# Editing a minibinder against a DUF3828 protein

The target is a DUF3828 domain-containing protein from Pectobacteriaceae, possibly a single domain of the full protein. Its binding site lies mostly on beta strands, with loops alongside, and combines hydrophobic side chains with several acidic ones.

Target sequence: MPGGMEVDTPLACIKHYFAEMKALDDLYLPLPEDKDEMHARLEKMTPRRAEIYQKYWCRNDDYWLDNSYGGTSKYTFDDGMLIESGENFNDAVFIVIRRREYNMERRELWLFALTDDGWKIADLLIFDEQ

Starting binder, a helical protein of 72 residues: MMTFKELLAKRLGMTEEELEEFLDELREFAKENGDDKNEIFSYIKEKVKESGGKSETDIIKVAMILFFEIRQ

In silico complex, binder last:
């Protein structure tokens, strides 16, 4: 009964986006300490991150290409993702997710829009917990 | 540091006080229209569109955020 679960549902879209970003990060992280080697590695990684963005994110007039890097990938789900709430509309979905990033608990509002190529990530907003 | 409501107000070209008044107006519309979330969402999209200057994607993004806020 599965029918296009990967990019045809918003939750699958996030999960596949994280998986591709993590796979890329695992090939290249941690970055070398030498500045010239680090720069050369980033020149390889950045276009590949951009390709993943184009696959999963809506049109990117002010695209949000994550240029931050840690020692390991931040695109992980410790103990899974906890969905707190969400709403579905004909052409739009939002989901409020609680997850851990680098041992920090955070709450995120993920926005999705239906495009000609299926569901895509439209935006991500991170809440203060207060 | 900019709060979530400060960011939303800037996207809409209004003050935080104007945003709160706008949110209250949307909440009243939502009460009058009960369980029809798609009608409420369509109304919000039209109000965001009336402010002008936004792409289709931005209208949808802002409308989703406003819907989230009125349902808190």
């Amino acid at each position: 009964m599965p029918g296009g679960m990967e990019v045809d549902t918003p939750l699958a879209c996030i999960k596949h986006y994280f998986a591709e970003m993590k796979a890329l990060d695992d090939l290249y992280l941690p970055l070398p300490e030498d500045k010239d080697e680090m720069h050369a590695r980033l020149e390889k990684m950045t276009p590949r991150r951009a390709e993943i963005y184009q696959k999963y994110w809506c049109r990117n007039d002010d695209y949000w290409l994550d240029n931050s890097y840690g020692g390991t990938s931040k695109y992980t789900f410790d103990d899974g993702m906890l969905i707190e709430s969400g709403e579905n509309f004909n052409d739009a979905v939002f989901i409020v997710i609680r997850r851990r990033e680098y041992n920090m608990e955070r709450r995120e509002l993920w926005l999705f829009a239906l495009t000609d190529d299926g569901w895509k990530i439209a935006d991500l907003l991170i809440f203060d917990e207060q | 540091m900019m709060t979530f409501k400060e960011l939303l107000a800037k996207r809409l070209g209004m003050t935080e006080e104007e945003l709160e008044e706008f949110l209250d107006e949307l909440r009243e519309f939502a009460k009058e229209n009960g369980d029809d979330k798609n009608e409420i969402f369509s109304y919000i999209k039209e109000k965001v569109k009336e402010s002008g200057g936004k792409s289709e994607t931005d209208i949808i993004k802002v409308a989703m955020i406003l819907f989230f806020e009125i349902r808190q």

All structures and binding outcomes here are computed predictions, and none has been measured. Each design applies its edits to the best binder so far, called the reference. Edited positions always belong to the binder.

## Serine 55 to aspartate, aspartate 58 to glutamate, phenylalanine 68 to tyrosine

Loop residue Ser55 grazes target Arg59. On helix 4, Asp58 has no steady partner, while Phe68 rests against target Phe94, Val96, Leu109 and Phe127. Are these edits a good idea or a bad one for binding?

A bad one: predicted binding drops sharply, and the binder cannot be placed with confidence. Added negative charge near an acidic site may contribute, but no edit can be singled out.

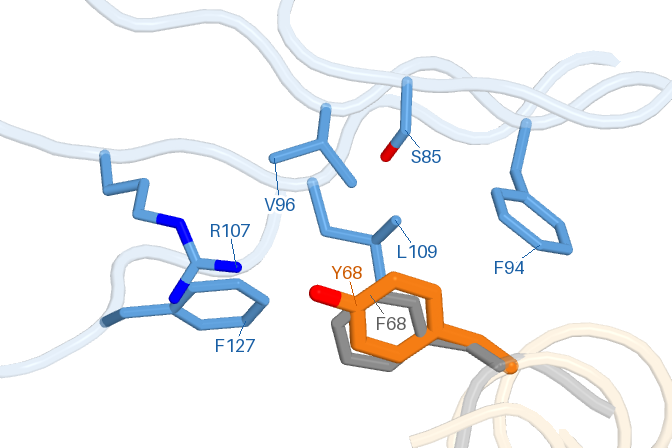
Phenylalanine 68 to tyrosine, overlaid on the reference pose, with the old side chain gray, the new one orange, and target residues including Phe94, Val96, Leu109 and Phe127 blue. These views use one predicted model apiece and draw its polar contacts as dashes; the text counts only contacts that most of the models share.

## Lysine 37 to glutamine, isoleucine 60 to arginine

Lys37, on helix 3, forms a salt bridge with target Glu87, hydrogen-bonds to the Asn88 backbone and leans on Phe89. Ile60, on helix 4, brushes target Asp91 and Ala92. How do the edits alter the interaction?

The predicted interaction is greatly diminished, with no reliable pose. Glutamine cannot form a salt bridge, and arginine may fit poorly beside target Ala92, though either explanation is tentative.

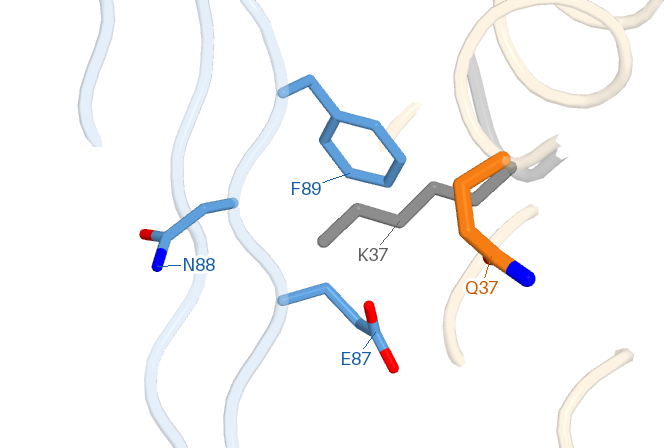
Lysine 37 to glutamine, overlaid on the reference pose beside target Glu87, Asn88 and Phe89.

## Threonine 57 to leucine, phenylalanine 68 to tyrosine

Thr57, on helix 4, only just reaches target Cys58, and Phe68 covers target Phe94, Val96, Leu109 and Phe127. Following these edits, how does the binder compare with the reference?

It is predicted to bind far better and becomes the reference. Leu57 settles against target Cys58, while Tyr68 keeps the old ring's partners. Better hydrophobic packing at 57 is a plausible reason, although the edits are not separated. Tyr68 also appeared in the first design, so one combination is a poor basis for judging an edit.

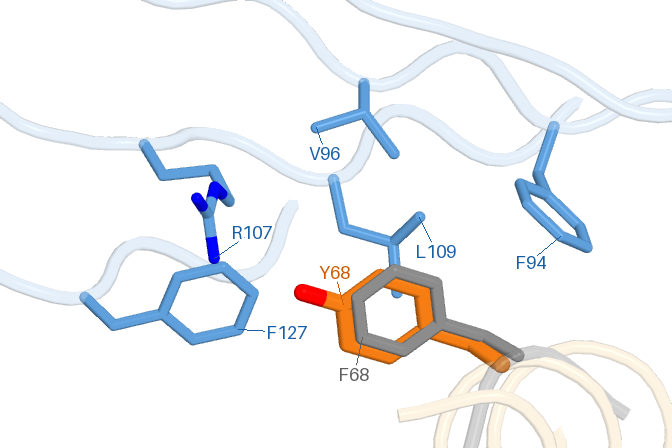
Phenylalanine 68 to tyrosine among target Phe94, Val96, Arg107, Leu109 and Phe127.

## Lysine 61 to leucine, phenylalanine 67 to threonine, tyrosine 68 to glutamate

All lie on helix 4. Lys61 meets target Leu111 and Ala122 and forms a salt bridge with Asp123. Phe67 touches target Glu87, Phe89 and Phe94, and Tyr68 covers the neighboring hydrophobic patch. Would swapping the reference for this design improve binding?

No, it is a large predicted setback, without a dependable pose. Removing a salt bridge and both rings, while putting a charge on a nonpolar surface, probably costs too much.

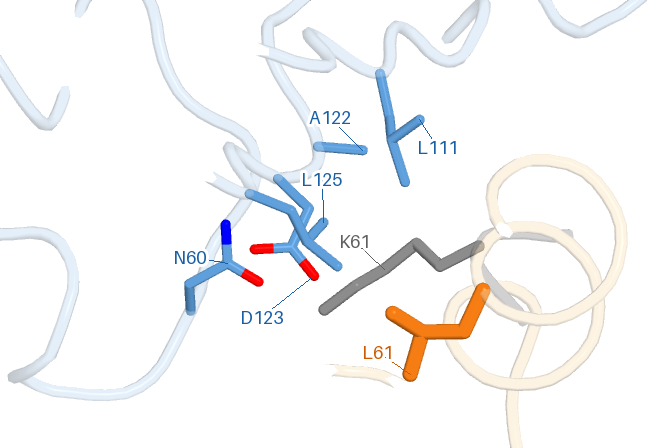
Lysine 61 to leucine, overlaid on the reference pose near target Leu111, Ala122 and Asp123.

## Aspartate 58 to glutamate, isoleucine 60 to leucine

The binder's Asp58 makes no lasting contact, and Ile60 skims target Asp91 and Ala92. What is the effect on binding?

Positive, by prediction, and both edits carry forward. Glu58 still lacks a steady partner, while Leu60 keeps the light contacts and also grazes target Ala113. Such small differences do not explain the gain, though both new residues generally favor helices more than the old ones.

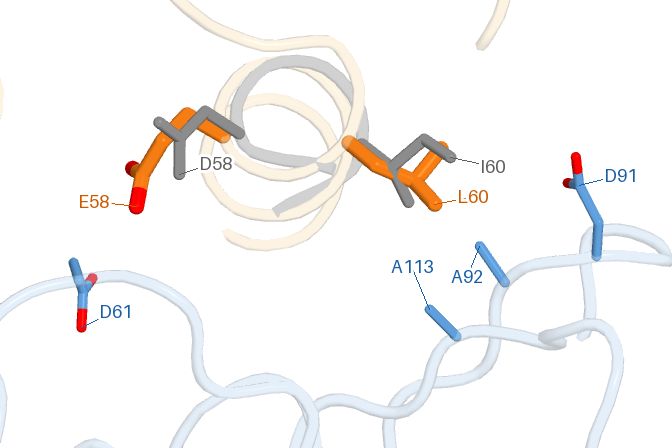
Isoleucine 60 to leucine and aspartate 58 to glutamate, with target Asp61, Asp91, Ala92 and Ala113.

## Methionine 2 to arginine, isoleucine 65 to tryptophan

Met2, in the opening loop, has no regular partner. Ile65, on helix 4, sits against target Leu111 and Leu125. Do these edits improve binding?

No, they make predicted binding far worse. Arg2 brushes target Phe127 and Asp128. Trp65 adds target Phe94, Leu109 and a hydrogen bond to Asp123, and binder Met64 gains target Phe89. However, binder Lys61 loses target Ala122 and its Asp123 salt bridge, and binder Phe67 loses target Phe94. The bulky indole seems to gain contacts at its neighbors' expense.

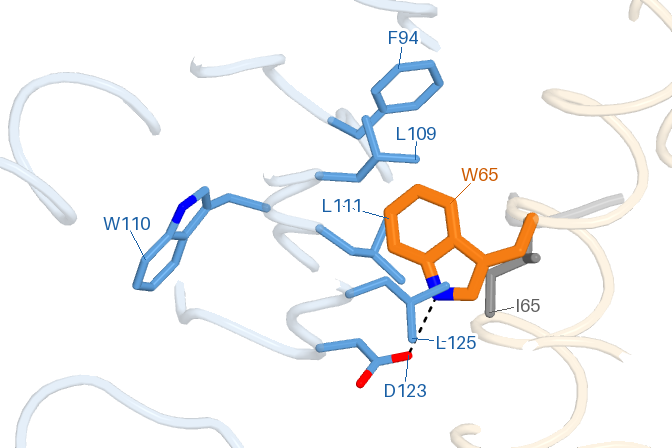
Isoleucine 65 to tryptophan among target Phe94, Leu109, Leu111, Asp123 and Leu125.

## Threonine 3 to isoleucine, leucine 57 to alanine

Loop residue Thr3 has no stable contact, whereas Leu57 lies against target Cys58. Good idea or bad idea?

Bad idea: expected affinity falls steeply, and no trustworthy pose emerges. Alanine is probably too short to replace leucine's packing, although the edit at 3 may also matter.

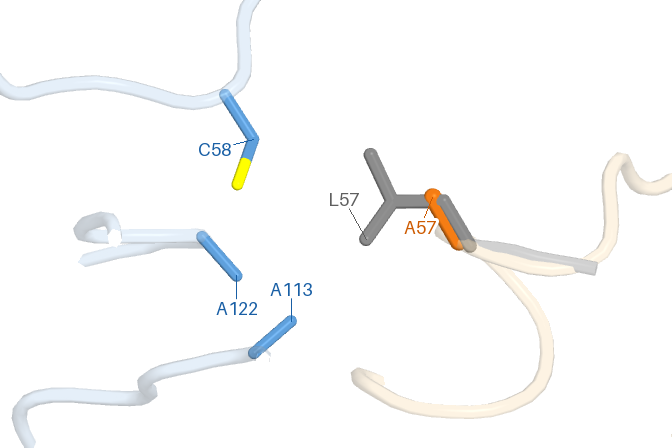
Leucine 57 to alanine, overlaid on the reference pose near target Cys58, Ala113 and Ala122.

## Methionine 1 to histidine, phenylalanine 41 to asparagine, methionine 64 to valine

Met1 touches target Asp128, and Phe41, on helix 3, meets target Phe89 and Ala92. Met64, on helix 4, nestles among target Ala92, Val93, Phe94 and Leu111. How does the interaction change?

The modelled interaction is much diminished, leaving the binder's placement uncertain. Polar asparagine and short, branched valine likely leave this hydrophobic surface poorly covered.

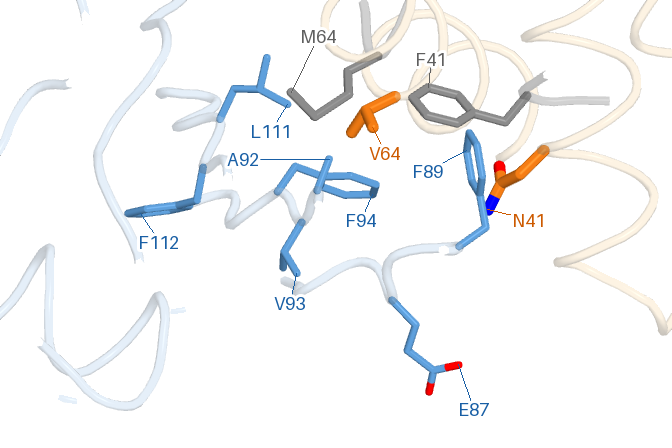
Methionine 64 to valine and phenylalanine 41 to asparagine, with target Phe89, Ala92, Phe94 and Leu111.

## Methionine 1 to tryptophan, lysine 37 to phenylalanine

Met1 rests on target Asp128, while Lys37 engages target Glu87, Asn88 and Phe89. With aromatic residues in their place, how does the binder compare with the reference?

It is predicted to bind far worse, with no convincing pose. Phenylalanine cannot make lysine's polar bonds, and either new ring may be too bulky.

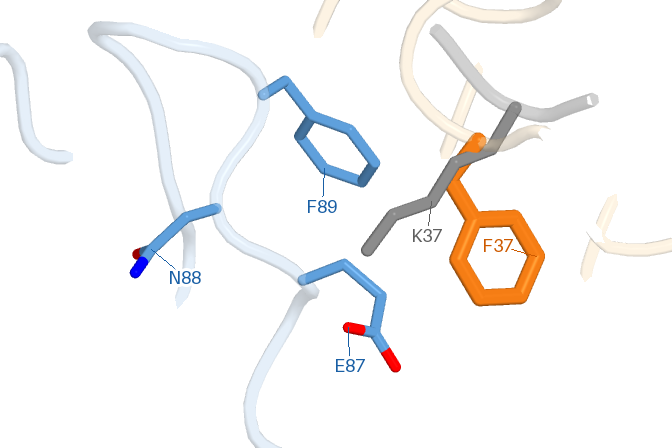
Lysine 37 to phenylalanine beside target Glu87, Asn88 and Phe89.

## Phenylalanine 4 to leucine, lysine 37 to valine, isoleucine 65 to phenylalanine

Phe4, on helix 1, contacts target Leu109, Leu125 and Phe127. Lys37 bonds to target Glu87 and Asn88 beside Phe89, and Ile65 meets target Leu111 and Leu125. Would adopting this design improve binding?

No, it is predicted to be a lateral change, so the reference stays. Leu4 keeps only target Leu125 and Val37 only target Phe89, while Phe65 adds target Leu109 and Asp123. That extra packing may offset the losses. In this combination, at least, Lys37's salt bridge appears dispensable.

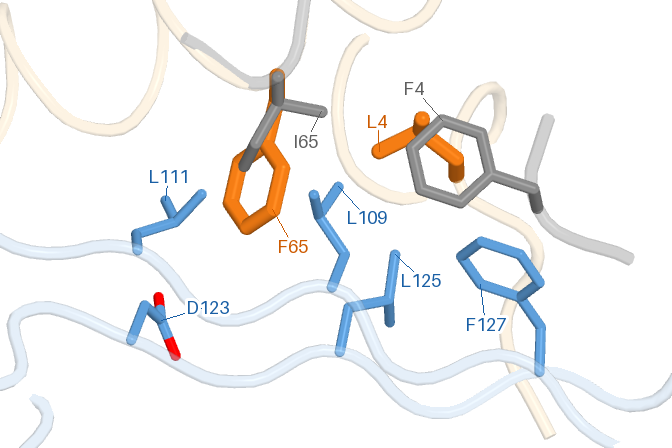
Isoleucine 65 to phenylalanine and phenylalanine 4 to leucine, with target Leu109, Leu111, Asp123, Leu125 and Phe127.

## Lysine 37 to leucine, isoleucine 65 to valine

Lys37 holds target Glu87, Asn88 and Phe89, and Ile65 presses on target Leu111 and Leu125. What is the effect on binding?

Negative, and strongly so in the prediction, which yields no secure pose. Lysine's polar bonds are again removed, but here position 65 shrinks, perhaps leaving nothing to compensate.

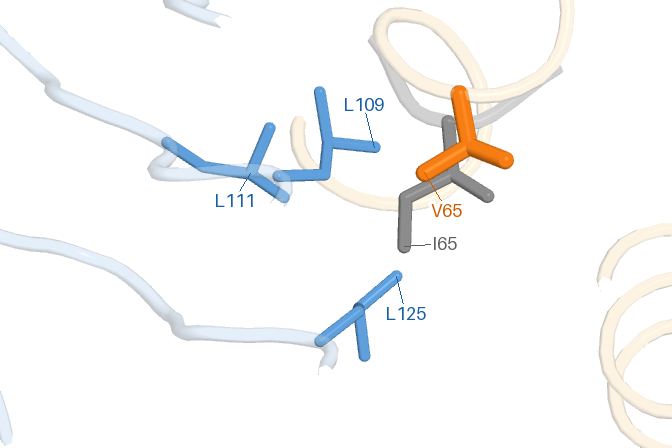
Isoleucine 65 to valine near target Leu109, Leu111 and Leu125.

## Methionine 1 to glutamate, phenylalanine 41 to tyrosine

Met1 lies beside target Asp128, and Phe41 against target Phe89 and Ala92. Do these edits improve binding?

No, computed binding is far worse. The pose shifts, and neither new residue keeps a steady contact. Binder Lys37 loses target Asn88 and Phe89, and binder Lys61 loses target Leu111. The tyrosine hydroxyl may not fit this nonpolar spot, and target Asp128 may repel glutamate.

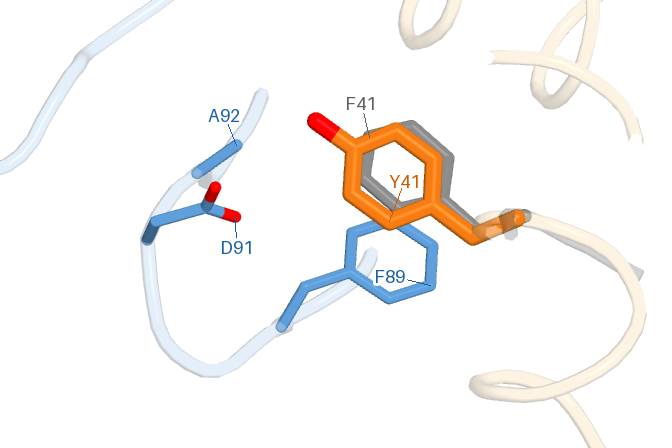
Phenylalanine 41 to tyrosine, with target Phe89, Asp91 and Ala92.

## Phenylalanine 4 to valine, asparagine 38 to phenylalanine, phenylalanine 41 to valine

Phe4 covers target Leu109, Leu125 and Phe127. On helix 3, Asn38 grazes target Asn88 and Phe89, while Phe41 meets target Phe89 and Ala92. Is this a good idea for binding?

No, predicted affinity drops a long way, and the pose is unresolved. The valines probably give up packing that a new ring at 38 cannot restore.

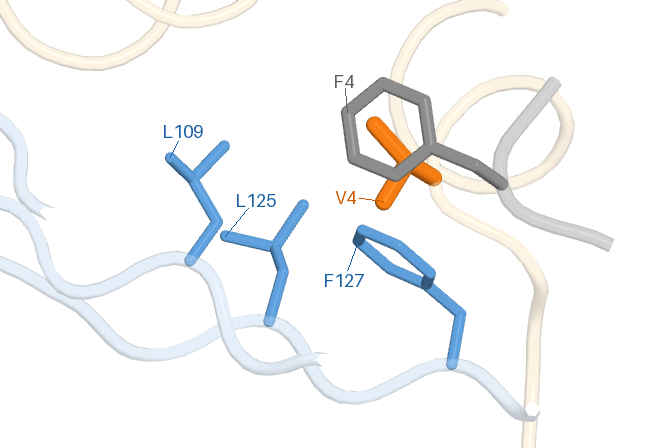
Phenylalanine 4 to valine, overlaid on the reference pose near target Leu109, Leu125 and Phe127.

## Methionine 64 to tryptophan, phenylalanine 67 to tryptophan, tyrosine 68 to glutamine

These helix 4 residues surround target Phe94 and cover much of the nearby strand surface. How do the edits alter the interaction?

It is predicted to be severely diminished, with no reliable placement. The tryptophans may overcrowd the center of the interface, while glutamine removes an aromatic ring from a hydrophobic patch.

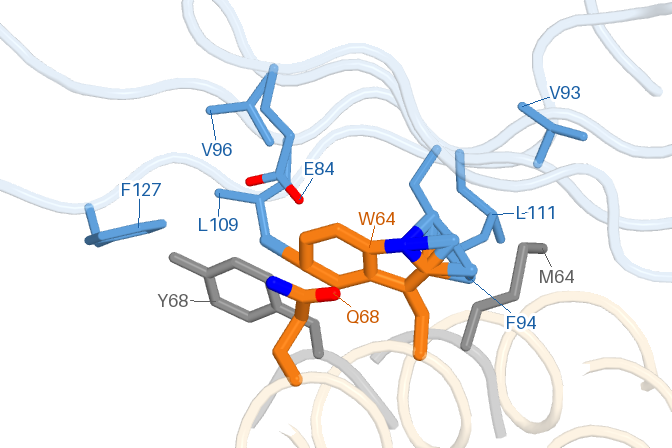
Methionine 64 to tryptophan and tyrosine 68 to glutamine, with target Phe94, Val96, Leu109, Leu111 and Phe127.

## Leucine 57 to methionine, glutamate 58 to arginine

Leu57 touches target Cys58, and the binder's Glu58 has no consistent partner. How does the edited binder compare with the reference?

It is expected to bind far worse. Yet Met57 keeps target Cys58 and adds Ala113, and Arg58 forms a salt bridge with target Asp62. The contacts do not explain the loss.

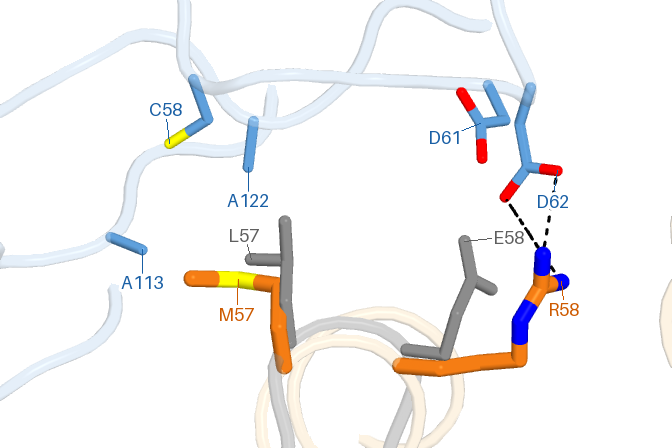
Leucine 57 to methionine and glutamate 58 to arginine, with target Cys58, Asp62 and Ala113.

## Leucine 57 to histidine, glutamate 58 to aspartate

Again Leu57 starts against target Cys58, while Glu58, with no steady contact, reverts to its original residue. Would this swap improve on the reference?

No, it is a major predicted setback, and no clear pose is found. Polar histidine may be a poor substitute for leucine's packing, and aspartate may weaken the helix.

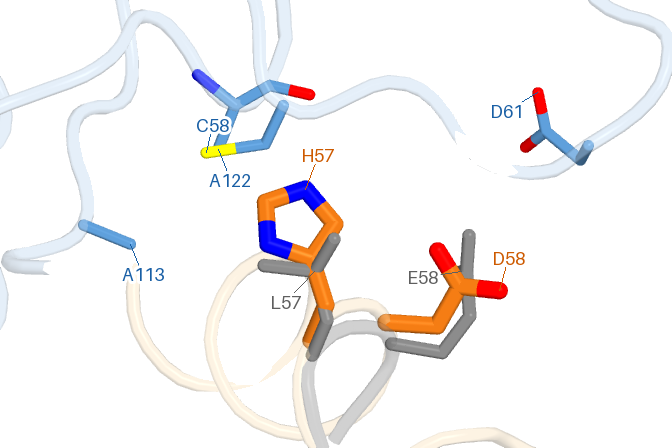
Leucine 57 to histidine and glutamate 58 to aspartate, overlaid on the reference pose near target Cys58, Asp61, Ala113 and Ala122.

## Phenylalanine 4 to isoleucine, leucine 7 to threonine, phenylalanine 67 to tyrosine

On helix 1, Phe4 meets target Leu109, Leu125 and Phe127, while Leu7 has no lasting contact. Phe67 lies against target Glu87, Phe89 and Phe94. What is the effect?

Positive: predicted binding improves, and this design becomes the reference. Ile4 keeps target Leu125 and Phe127, Thr7 reaches target Leu125, and Tyr67 retains the old ring's partners. Helix 1 may sit more snugly, and a hydroxyl may suit the polar edge near target Glu87, but no edit is isolated.

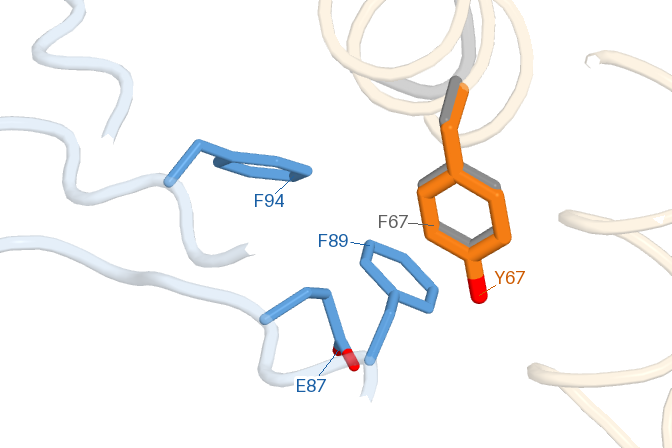
Phenylalanine 67 to tyrosine beside target Glu87, Phe89 and Phe94.

## Isoleucine 4 to phenylalanine, lysine 61 to tryptophan

Ile4 touches target Leu125 and Phe127. Lys61 runs along target Leu111 and Ala122 and pairs with Asp123. Good idea or bad idea?

Bad idea: modelled binding falls sharply, without a credible pose. Phe4 was present in earlier references, so suspicion falls mainly on tryptophan, which adds bulk and cannot form the salt bridge.

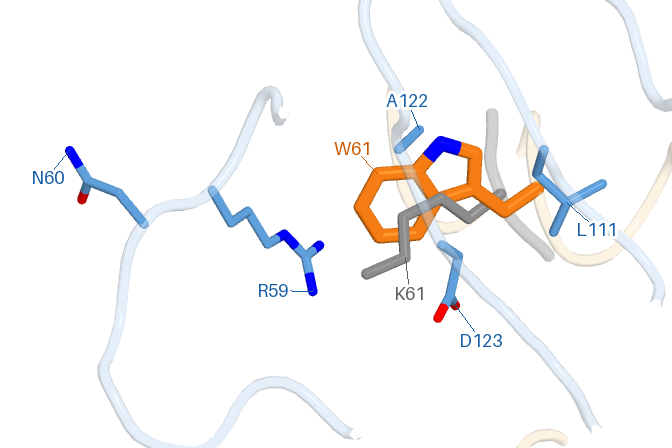
Lysine 61 to tryptophan near target Leu111, Ala122 and Asp123.

## Methionine 1 to glutamine, phenylalanine 41 to tyrosine

Met1 now lies against target Ile126, Phe127 and Asp128, and Phe41 still meets target Phe89 and Ala92. Do these edits improve binding?

No, they make predicted binding worse. The binder takes a different pose, with Gln1 brushing target Asn90 and Tyr41 touching target Leu125 and hydrogen-bonding to Asp123. Both designs containing Tyr41 move, suggesting that it suits the original spot poorly, though both also replace Met1.

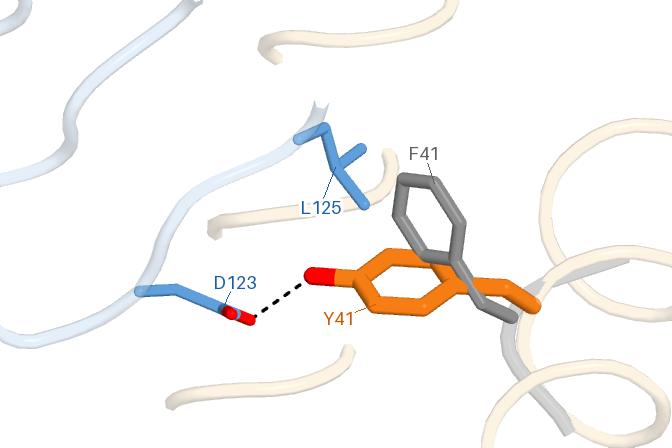
Phenylalanine 41 to tyrosine near target Asp123 and Leu125, with the old binder overlaid on the new pose.

## What this target wants from a binder

The best design overall carries phenylalanine 4 to isoleucine, leucine 7 to threonine, threonine 57 to leucine, aspartate 58 to glutamate, isoleucine 60 to leucine, and phenylalanines 67 and 68 to tyrosine. It is predicted to bind far better than the start, with a confidently modelled interface.

Final sequence: MMTIKETLAKRLGMTEEELEEFLDELREFAKENGDDKNEIFSYIKEKVKESGGKSELEILKVAMILYYEIRQ

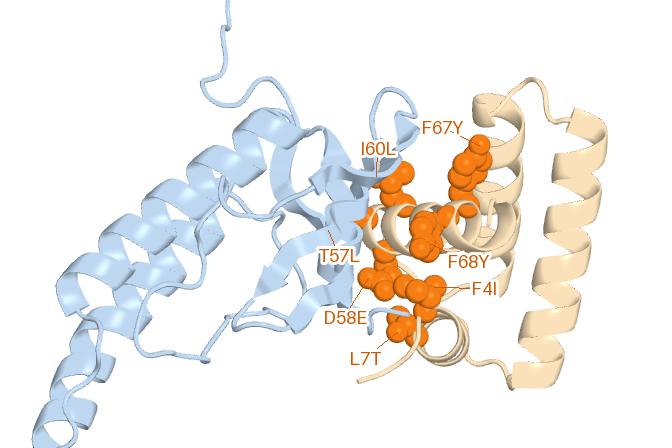
The whole final complex, with the target pale blue, the binder pale orange, and side chains that differ from the start as orange spheres.

The predictions favor a largely hydrophobic face on helix 4. Met64 and Ile65 cover the surface around target Leu111, and aromatic rings at 67 and 68 flank target Phe94. Leucines at 57 and 60 extend the packing to target Cys58, Ala92 and Ala113. From helix 3, Phe41 covers target Phe89, while Met1, Ile4 and Thr7 meet the stretch from target Leu125 to Asp128.

Around this core, the predictions favor positive side chains facing acids: Arg11 and Lys61 at target Asp123, and Lys37 at target Glu87, although valine at 37 is tolerated in one combination.

They disfavor designs with tryptophan in the helix 4 face, small or polar nonaromatic replacements for the rings at 41, 67 and 68, tyrosine at 41, or substitutes for Met1, Leu57 or Lys61. Since every design combines edits, these preferences are inferences. Added contacts alone do not ensure better predicted binding, and the gains here come with modest edits that preserve the existing core.